# Antibody Fv variants against competence protein ComEA

The starting design is an antibody Fv that sits across a helix and its flanking loops on competence protein ComEA from Alphaproteobacteria. All structures and binding outcomes here are computed predictions, not measurements. Numbering is sequential along each chain.

Target: MIDLNAATAEELDSVPMLKGHGFEIVRYREERGRFTSLRQLDEVPGLSGKTDGVSDRVTVDDQGNPEVRSR

Starting design: VH: QVQLVQSGAEVKKPGASVKVSCKASGYTFTDQAMHWVRQAPGQGLEWMGRIGDDDGDPKYAPRLQDRVTMTRDTSTSTVYMELSSLRSEDTAVYYCARIGFFYDDSRYGFWYWGQGTTVTVSS VL: DVVMTQSPLSLPVTLGQPASISCKSSQSLYYYDRPTGLNWFQQRPGQSPRRLIYKVSNRSSGVPDRFSGSGSGTDFTLKISRVEAEDVGVYYCMQDFNPIKTFGQGTRLEIK

Co-folded model of the target and the binder:
């Protein structure tokens, strides 16, 4: 639903398990590069072990990219 | 040991272009953005922009976006900053800079800085 | 752009005395009450800048404990408890809260 690679920090904060971490997610993709899998959220400061169920709310899908979804 | 080594000083005429290189060593280059910061003589620091590693999607300071181009060559661990239509006010020391390692506190601000490249624009 | 405003721009200090530098941002650099994106850099004469403080108050490795950062919302301060000769240089605040980074104008610290 929400794209990790396009969303603003505010939009990311609308996701319950990500609330308060949108800044670090945006910073991660700006400095480290775009997300290629949801598991990379565990590398974001403050999110390790806190992202259960995140796949119901967010995607790394660049609209229709099946490789992103298979991870 | 991480090092950022920049190309040497340049003297250019107004209207020309300059391309400054920044070579990184001592770490995996492909995971990190490189930023460029310049400093005119006697003046403060001005952020120019950055280039990421994997999507080549640079972001530039609005003042410079029509004249600056940043590129990277992953195979040589080198980033380039090109500034076109040079003016005398572009005379400055140009620095490359980046965060350190994403897994520790060096991931904030700019932990590594190049030695600087002096670009002089004069007629 | 987030405008960063430093004061004073010139700061003569007697050796061994404290120094204080103010930095104000045009918008909050706190995120959900967490200090973020405010950093302090030191540039000694003839050298590249180096990071002193990150995330408002965290000292970089190798920075003496006489340096401290503090702040709230849009108002930030760098303090040097006892100025030493090696502290001469220019000090910059920078916000990296926004993808477009901005620096303060710099504060030149001098020994008088």
């Amino acid at each position: 639903m929400i794209d990790l690679n396009a969303a603003t920090a505010e939009e990311l904060d609308s996701v319950p398990m990500l609330k308060g971490h949108g800044f670090e997610i945006v910073r991660y993709r700006e400095e480290r590069g775009r997300f290629t899998s949801l598991r990379q959220l565990d590398e974001v400061p403050g999110l390790s072990g806190k992202t259960d169920g995140v796949s119901d709310r967010v995607t790394v899908d660049d609209q229709g990219n099946p490789e992103v979804r298979s991870r | 040991q991480v090092q950022l080594v920049q190309s040497g000083a340049e003297v250019k005429k107004p209207g020309a272009s300059v391309k400054v290189s920044c070579k990184a060593s001592g770490y995996t280059f492909t995971d990190q953005a490189m930023h460029w910061v310049r400093q005119a003589p006697g003046q403060g620091l001005e952020w120019m922009g950055r280039i990421g590693d994997d999507d080549g999607d640079p972001k530039y300071a609005p003042r410079l976006q029509d004249r600056v181009t940043m590129t990277r060559d992953t195979s040589t661990s080198t980033v380039y900053m090109e500034l076109s239509s040079l003016r005398s006010e572009d005379t400055a020391v140009y620095y490359c800079a980046r965060i350190g390692f994403f897994y520790d506190d060096s991931r904030y601000g700019f932990w590594y800085w190049g030695q600087g490249t002096t670009v002089t624009v004069s007629s | 752009d987030v405008v960063m405003t430093q004061s004073p721009l010139s700061l003569p200090v007697t050796l061994g005395q404290p120094a204080s530098i103010s930095c104000k941002s045009s918008q909050s650099l706190y995120y959900y009450d967490r200090p973020t994106g405010l950093n302090w850099f030191q540039q000694r004469p003839g050298q590249s800048p180096r990071r002193l403080i990150y995330k408002v108050s965290n000292r970089s490795s190798g920075v003496p404990d006489r340096f401290s950062g503090s702040g709230s919302g849009t108002d930030f301060t760098l303090k040097i408890s006892r100025v030493e000769a090696e502290d001469v240089g220019v000090y910059y605040c920078m916000q990296d809260f926004n993808p477009i980074k901005t620096f303060g104008q710099g504060t030149r610290l001098e020994i008088k």

The heavy chain surrounds target Glu31: heavy-chain Ala33 hydrogen-bonds to it backbone to backbone, His35 adds a hydrogen bond, and Ile99 lies against it. Heavy-chain Phe102 rests on target Tyr28 and Pro45. At the other end of the helix, light-chain Tyr31 fits among target Asp13, Gly20, Gly22 and Phe23. In between, light-chain Asp96 forms a salt bridge with target Arg27. Each mutant is made from, and compared with, the best design so far, the baseline.

1. Where heavy-chain Arg50→Tyr and light-chain Arg34→Asn are made, predicted affinity is essentially preserved. Heavy-chain Arg50 lies against target Glu30, which the tyrosine only grazes, and the shorter asparagine gives up a hydrogen bond to the backbone of target Gly20. Neither contact seems critical in this setting. The starting design remains the baseline.

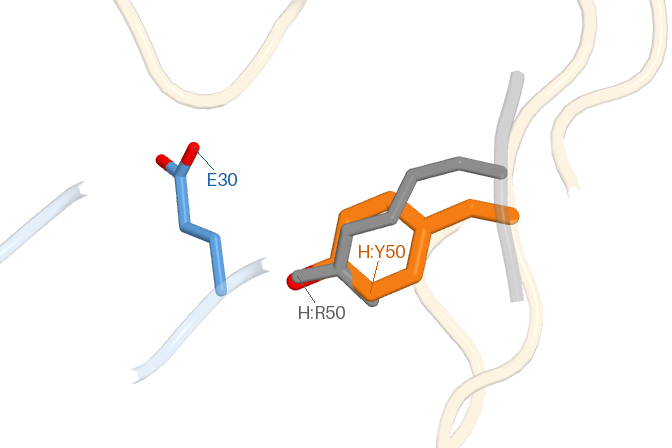
Heavy-chain Arg50→Tyr beside target Glu30, with the old side chain gray, the new one orange and the target blue. Here and below, any dashes link polar atoms that lie close in one sampled model; only those that persist from model to model count as bonds in the text.

2. Applied together, heavy-chain Ile99→Leu and light-chain Phe97→Gln are predicted to be detrimental to binding. The original residues lie against target Glu31 and Phe23, respectively. The mutant cannot be placed reliably, so its contacts are unknown. Altered branching beside the glutamate or lost aromatic packing could be responsible, and neither substitution is kept.

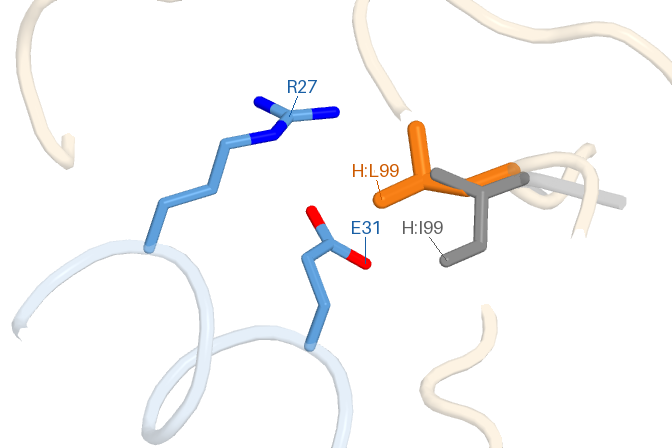
Heavy-chain Ile99→Leu, overlaid on the baseline pose, with target Arg27 and Glu31.

3. Heavy-chain Asp53→Pro and Asp54→Tyr are expected to leave the Fv binding more tightly. Heavy-chain Asp53 only brushes target Arg32 and Gly33, whereas proline nestles against both and against target Glu31. The tyrosine makes light contact with target Arg32, where its predecessor had no stable partner, and heavy-chain Asp31 gains a backbone hydrogen bond to that arginine. Closer fit and less negative charge near target Glu31 may both help. Both substitutions enter the baseline.

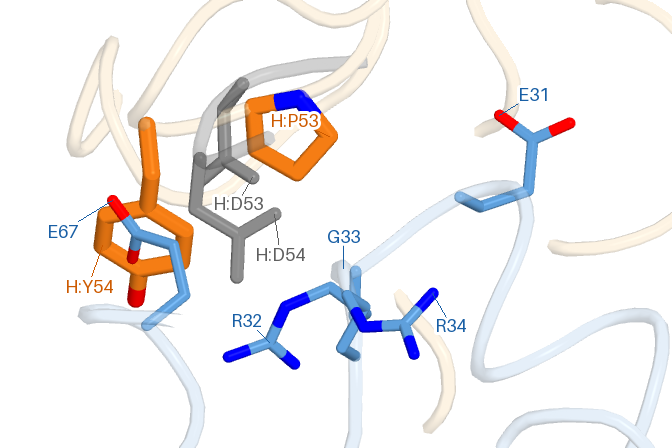
Heavy-chain Asp53→Pro and Asp54→Tyr with target Glu31, Arg32, Gly33 and Arg34.

4. Incorporating heavy-chain Arg50→Gln and light-chain Gly37→Tyr is predicted to reduce affinity sharply. In this baseline, heavy-chain Arg50 forms a salt bridge with target Glu30 and hydrogen-bonds to its backbone, while light-chain Gly37 just reaches target Phe23. No dependable pose emerges for the mutant. Glutamine cannot supply the charge, and tyrosine may crowd the space beside the glycine. The baseline stands.

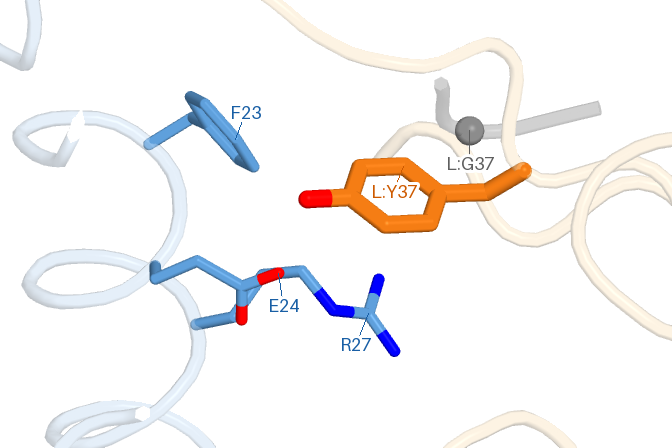
Light-chain Gly37→Tyr with target Phe23, Glu24 and Arg27.

5. Where heavy-chain Ala33→Gly, Phe102→Tyr and Tyr108→Phe are made, modelled affinity falls. Glycine loses the backbone hydrogen bond and close packing with target Glu31. The new tyrosine hydrogen-bonds to target Glu43 and stays on Tyr28 and Arg32, but leaves Arg27, Glu31 and Pro45. Removing the hydroxyl at heavy-chain 108 costs the bond to target Glu24. New hydrogen bonds apparently do not repay these losses, and the mutant is dropped.

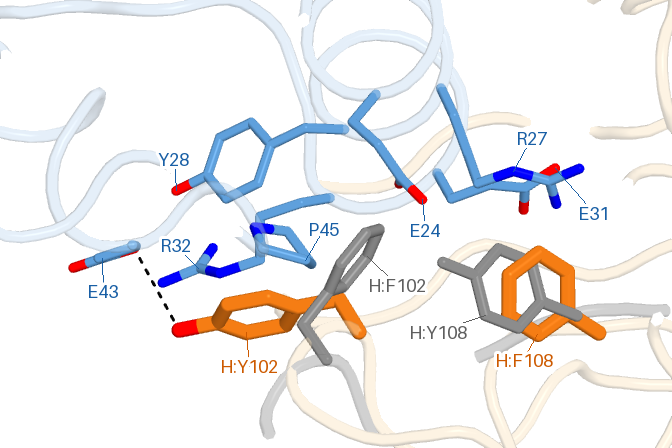
Heavy-chain Phe102→Tyr and Tyr108→Phe with target Glu24, Arg27, Tyr28, Glu31, Arg32, Glu43 and Pro45.

6. Applied to the baseline, light-chain Tyr31→Trp, Gly37→Ser and Asp96→Gly are predicted to be severely detrimental. Light-chain Tyr31 hydrogen-bonds to target Asp13 and the backbone of Gly22 and Phe23, an arrangement that a larger indole is unlikely to reproduce. Glycine also removes the charge paired with target Arg27. The mutant's placement is uncertain, so these effects cannot be separated from that of the serine. None is kept.

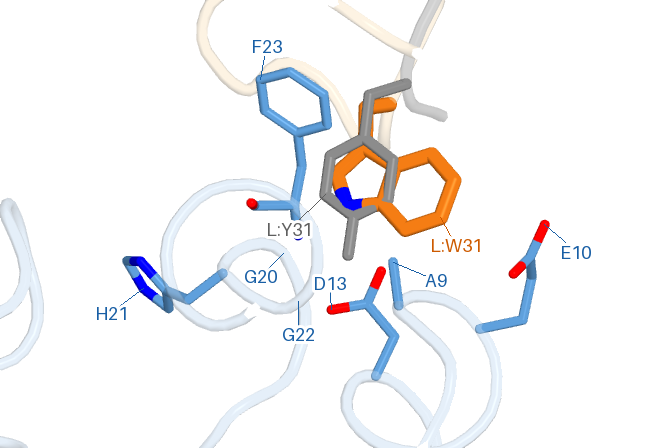
Light-chain Tyr31→Trp with target Asp13 and Gly20 through Phe23.

7. Heavy-chain Tyr108→Trp and light-chain Asp96→Leu are expected to leave the Fv binding much less tightly. The tyrosine hydrogen-bonds to target Glu24 and lies along Arg27, whose charge the aspartate balances. There is no trustworthy mutant structure to inspect, but both changes plausibly disturb the surroundings of that arginine. The baseline is unchanged.

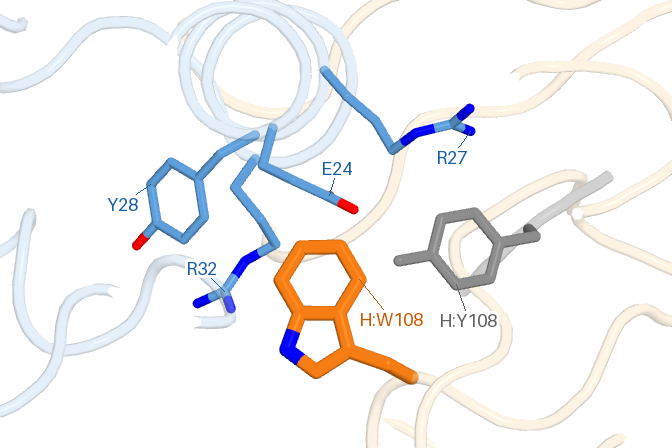
Heavy-chain Tyr108→Trp, overlaid on the baseline pose, with target Glu24, Arg27, Tyr28 and Arg32.

8. Incorporating heavy-chain Asp55→Asn and Pro58→Thr with light-chain Tyr32→Arg reduces predicted affinity. Neither heavy-chain position holds a lasting contact before or after. The arginine gains a salt bridge with target Asp13 but abandons the tyrosine's packing on Lys19 and Gly20. Neighboring light-chain Tyr31 also loses its hold on target Gly20 and the backbone of Gly22 and Phe23. An ion pair seems a poor exchange for that fit, and the mutant is set aside.

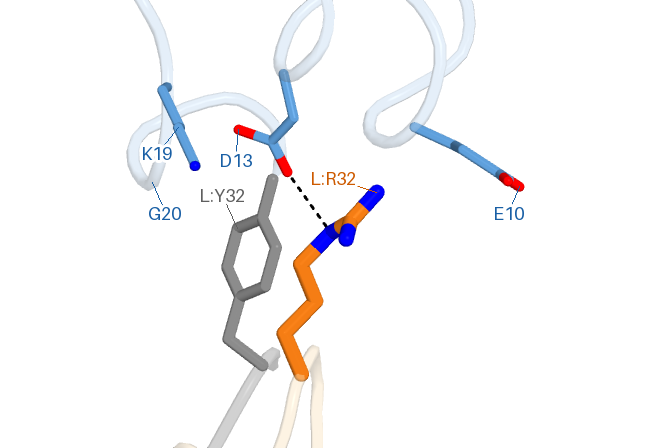
Light-chain Tyr32→Arg with target Glu10, Asp13, Lys19 and Gly20.

9. Where heavy-chain Pro53→Gln and light-chain Asp96→Trp are made, computed affinity drops. Glutamine retains none of the proline's packing on target Glu31 through Gly33. Tryptophan lies against target Arg27 but cannot form a salt bridge, and heavy-chain Phe102 comes away from target Glu31 and Pro45. Either substitution could account for the decline, and neither is carried forward.

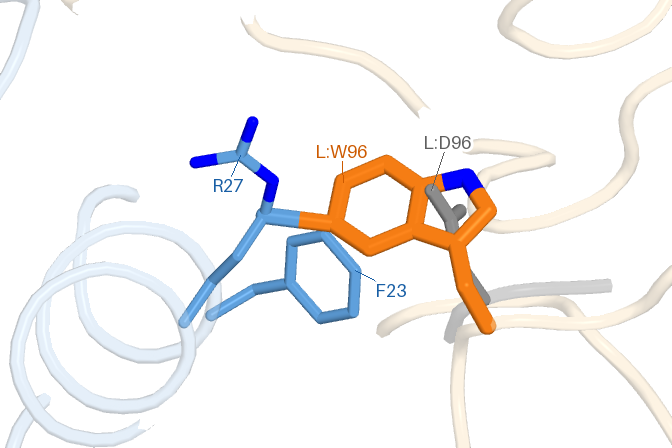
Light-chain Asp96→Trp with target Phe23 and Arg27.

10. Applied together, heavy-chain Gln32→Asn and light-chain Tyr31→His are predicted to be strongly detrimental. The mutant finds no convincing pose. Since the glutamine only skims target Glu31 and Arg32, suspicion falls on the histidine, which is probably too short to bridge target Asp13 and the Gly22–Phe23 backbone as tyrosine does. The baseline holds.

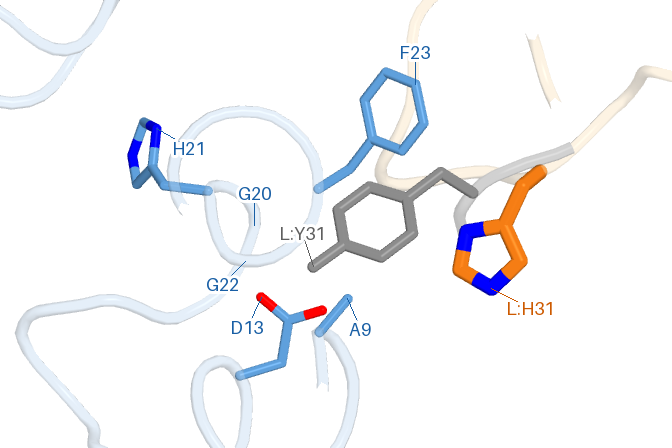
Light-chain Tyr31→His with target Ala9, Asp13 and Gly20 through Phe23.

11. Heavy-chain Gln32→Leu and Tyr54→Leu with light-chain Phe97→Tyr are expected to leave the Fv binding far more tightly. Heavy-chain Leu32 now packs against target Arg32, perhaps along its aliphatic stem. The other sites change little: heavy-chain Leu54 grazes that arginine, and light-chain Tyr97 stays on target Phe23. Elsewhere, heavy-chain Asp57 gains a salt bridge with target Arg34, and heavy-chain Tyr103 hydrogen-bonds to target Arg32, which loses its bonds to heavy-chain Asp31. The gain may reflect this wider rearrangement. All three substitutions join the baseline.

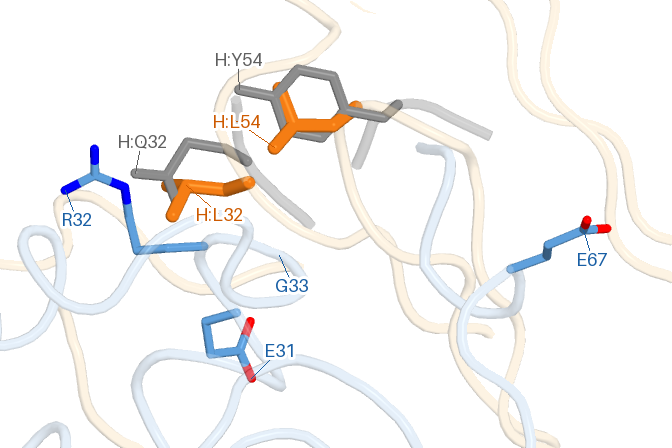
Heavy-chain Gln32→Leu and Tyr54→Leu with target Glu31, Arg32, Gly33 and Glu67.

12. Incorporating light-chain Gly37→Gln and Tyr97→Phe is predicted to boost affinity. Glutamine reaches target Phe23, which glycine does not steadily contact in this baseline, while light-chain Thr36 withdraws from the same ring. The restored phenylalanine packs there as the tyrosine did. The glutamine's reach is a plausible explanation, although it is not tested alone. Both substitutions are carried forward.

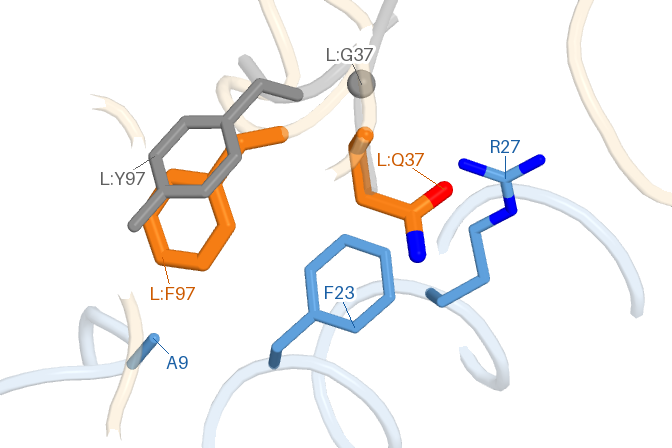
Light-chain Tyr97→Phe and Gly37→Gln with target Ala9, Phe23 and Arg27.

13. Where heavy-chain Pro53→Lys, Phe102→Glu and Gly109→Asp are made, predicted affinity plunges. The phenylalanine spans target Arg27, Tyr28, Glu31, Arg32 and Pro45, whereas glutamate merely brushes the last of these. Lysine keeps only a glancing contact with target Arg32, and the aspartate finds no stable partner. The pose shifts, breaking the salt bridge from heavy-chain Asp57 to target Arg34. Charged groups appear unable to replace the close packing here, and none is kept.

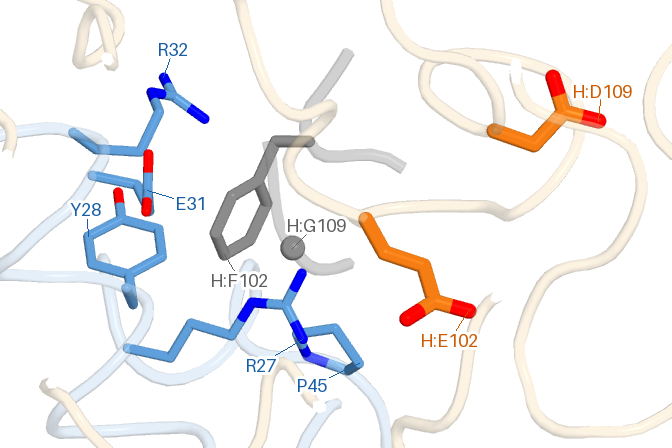
Heavy-chain Phe102→Glu and Gly109→Asp with target Arg27, Tyr28, Glu31, Arg32 and Pro45.

14. Applied to the baseline, heavy-chain Arg50→His and light-chain Tyr31→Trp are predicted to be highly detrimental. Histidine touches target Glu30 without the arginine's salt bridge. Tryptophan still hydrogen-bonds to target Asp13 and spreads onto Ala9 and Glu10, but it loses Gly20 and the backbone bonds to Gly22 and Phe23. A larger ring apparently does not make up for the lost polar contacts. The baseline stays.

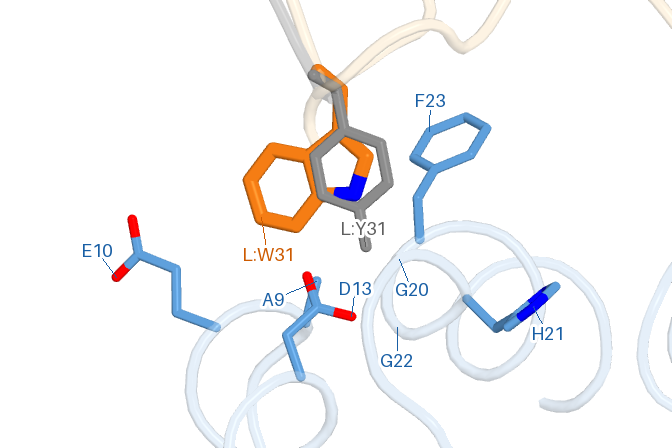
Light-chain Tyr31→Trp with target Ala9, Glu10, Asp13 and Gly20 through Phe23.

15. Light-chain Tyr31→His, Asp96→Ile and Pro99→Leu are expected to leave the Fv binding far less tightly. They replace the tyrosine bonded to target Asp13, the aspartate paired with target Arg27 and the proline resting on target Glu30. With no reliable pose, the cost cannot be divided among them, and the mutant is discarded.

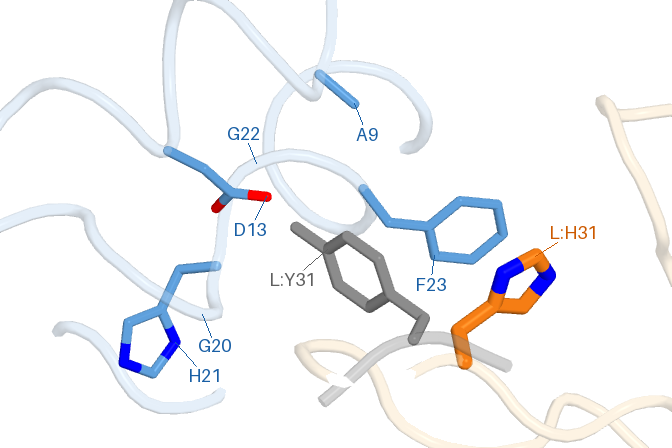
Light-chain Tyr31→His with target Asp13, Gly20, His21, Gly22 and Phe23.

Mutant 12 is the best design overall and is predicted to bind far more tightly than the start. Its net substitutions are heavy-chain Gln32→Leu, Asp53→Pro and Asp54→Leu, and light-chain Gly37→Gln.

Final design: VH: QVQLVQSGAEVKKPGASVKVSCKASGYTFTDLAMHWVRQAPGQGLEWMGRIGPLDGDPKYAPRLQDRVTMTRDTSTSTVYMELSSLRSEDTAVYYCARIGFFYDDSRYGFWYWGQGTTVTVSS VL: DVVMTQSPLSLPVTLGQPASISCKSSQSLYYYDRPTQLNWFQQRPGQSPRRLIYKVSNRSSGVPDRFSGSGSGTDFTLKISRVEAEDVGVYYCMQDFNPIKTFGQGTRLEIK

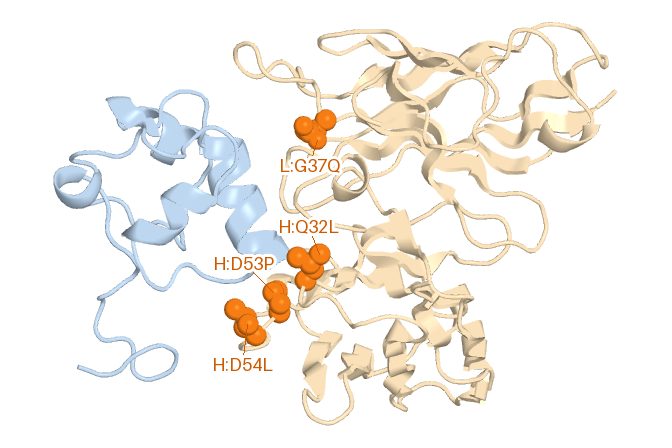
The final complex, with the target pale blue, the Fv pale orange and the side chains that differ from the start as orange spheres.

Against this target, the predictions favor close packing at both ends of the helix, with matched charges along it. Because every mutant combines substitutions, preferences at single positions are inferences.

Around target Asp13 and Phe23, they favor tyrosine at light-chain 31, which both packs and hydrogen-bonds to the target backbone. Every mutant with histidine or tryptophan there fares far worse. Light-chain Tyr32, Gln37 and an aromatic ring at 97 complete this patch.

Around target Glu31 and Arg32, they favor nonpolar heavy-chain Leu32, Ala33, Pro53, Ile99 and Phe102, supported by hydrogen bonds from heavy-chain His35 and Tyr103. The preferred charge pairs are light-chain Asp96 with target Arg27, heavy-chain Asp57 with target Arg34, and heavy-chain Arg50 with target Glu30, although tyrosine is tolerated at heavy-chain 50 in the starting design.

The changes to avoid are resizing the ring at light-chain 31, removing the acid at light-chain 96, and putting polar or charged side chains in place of heavy-chain Pro53 or Phe102. A new hydrogen bond or salt bridge is not predicted to pay when it comes at the expense of the surrounding fit.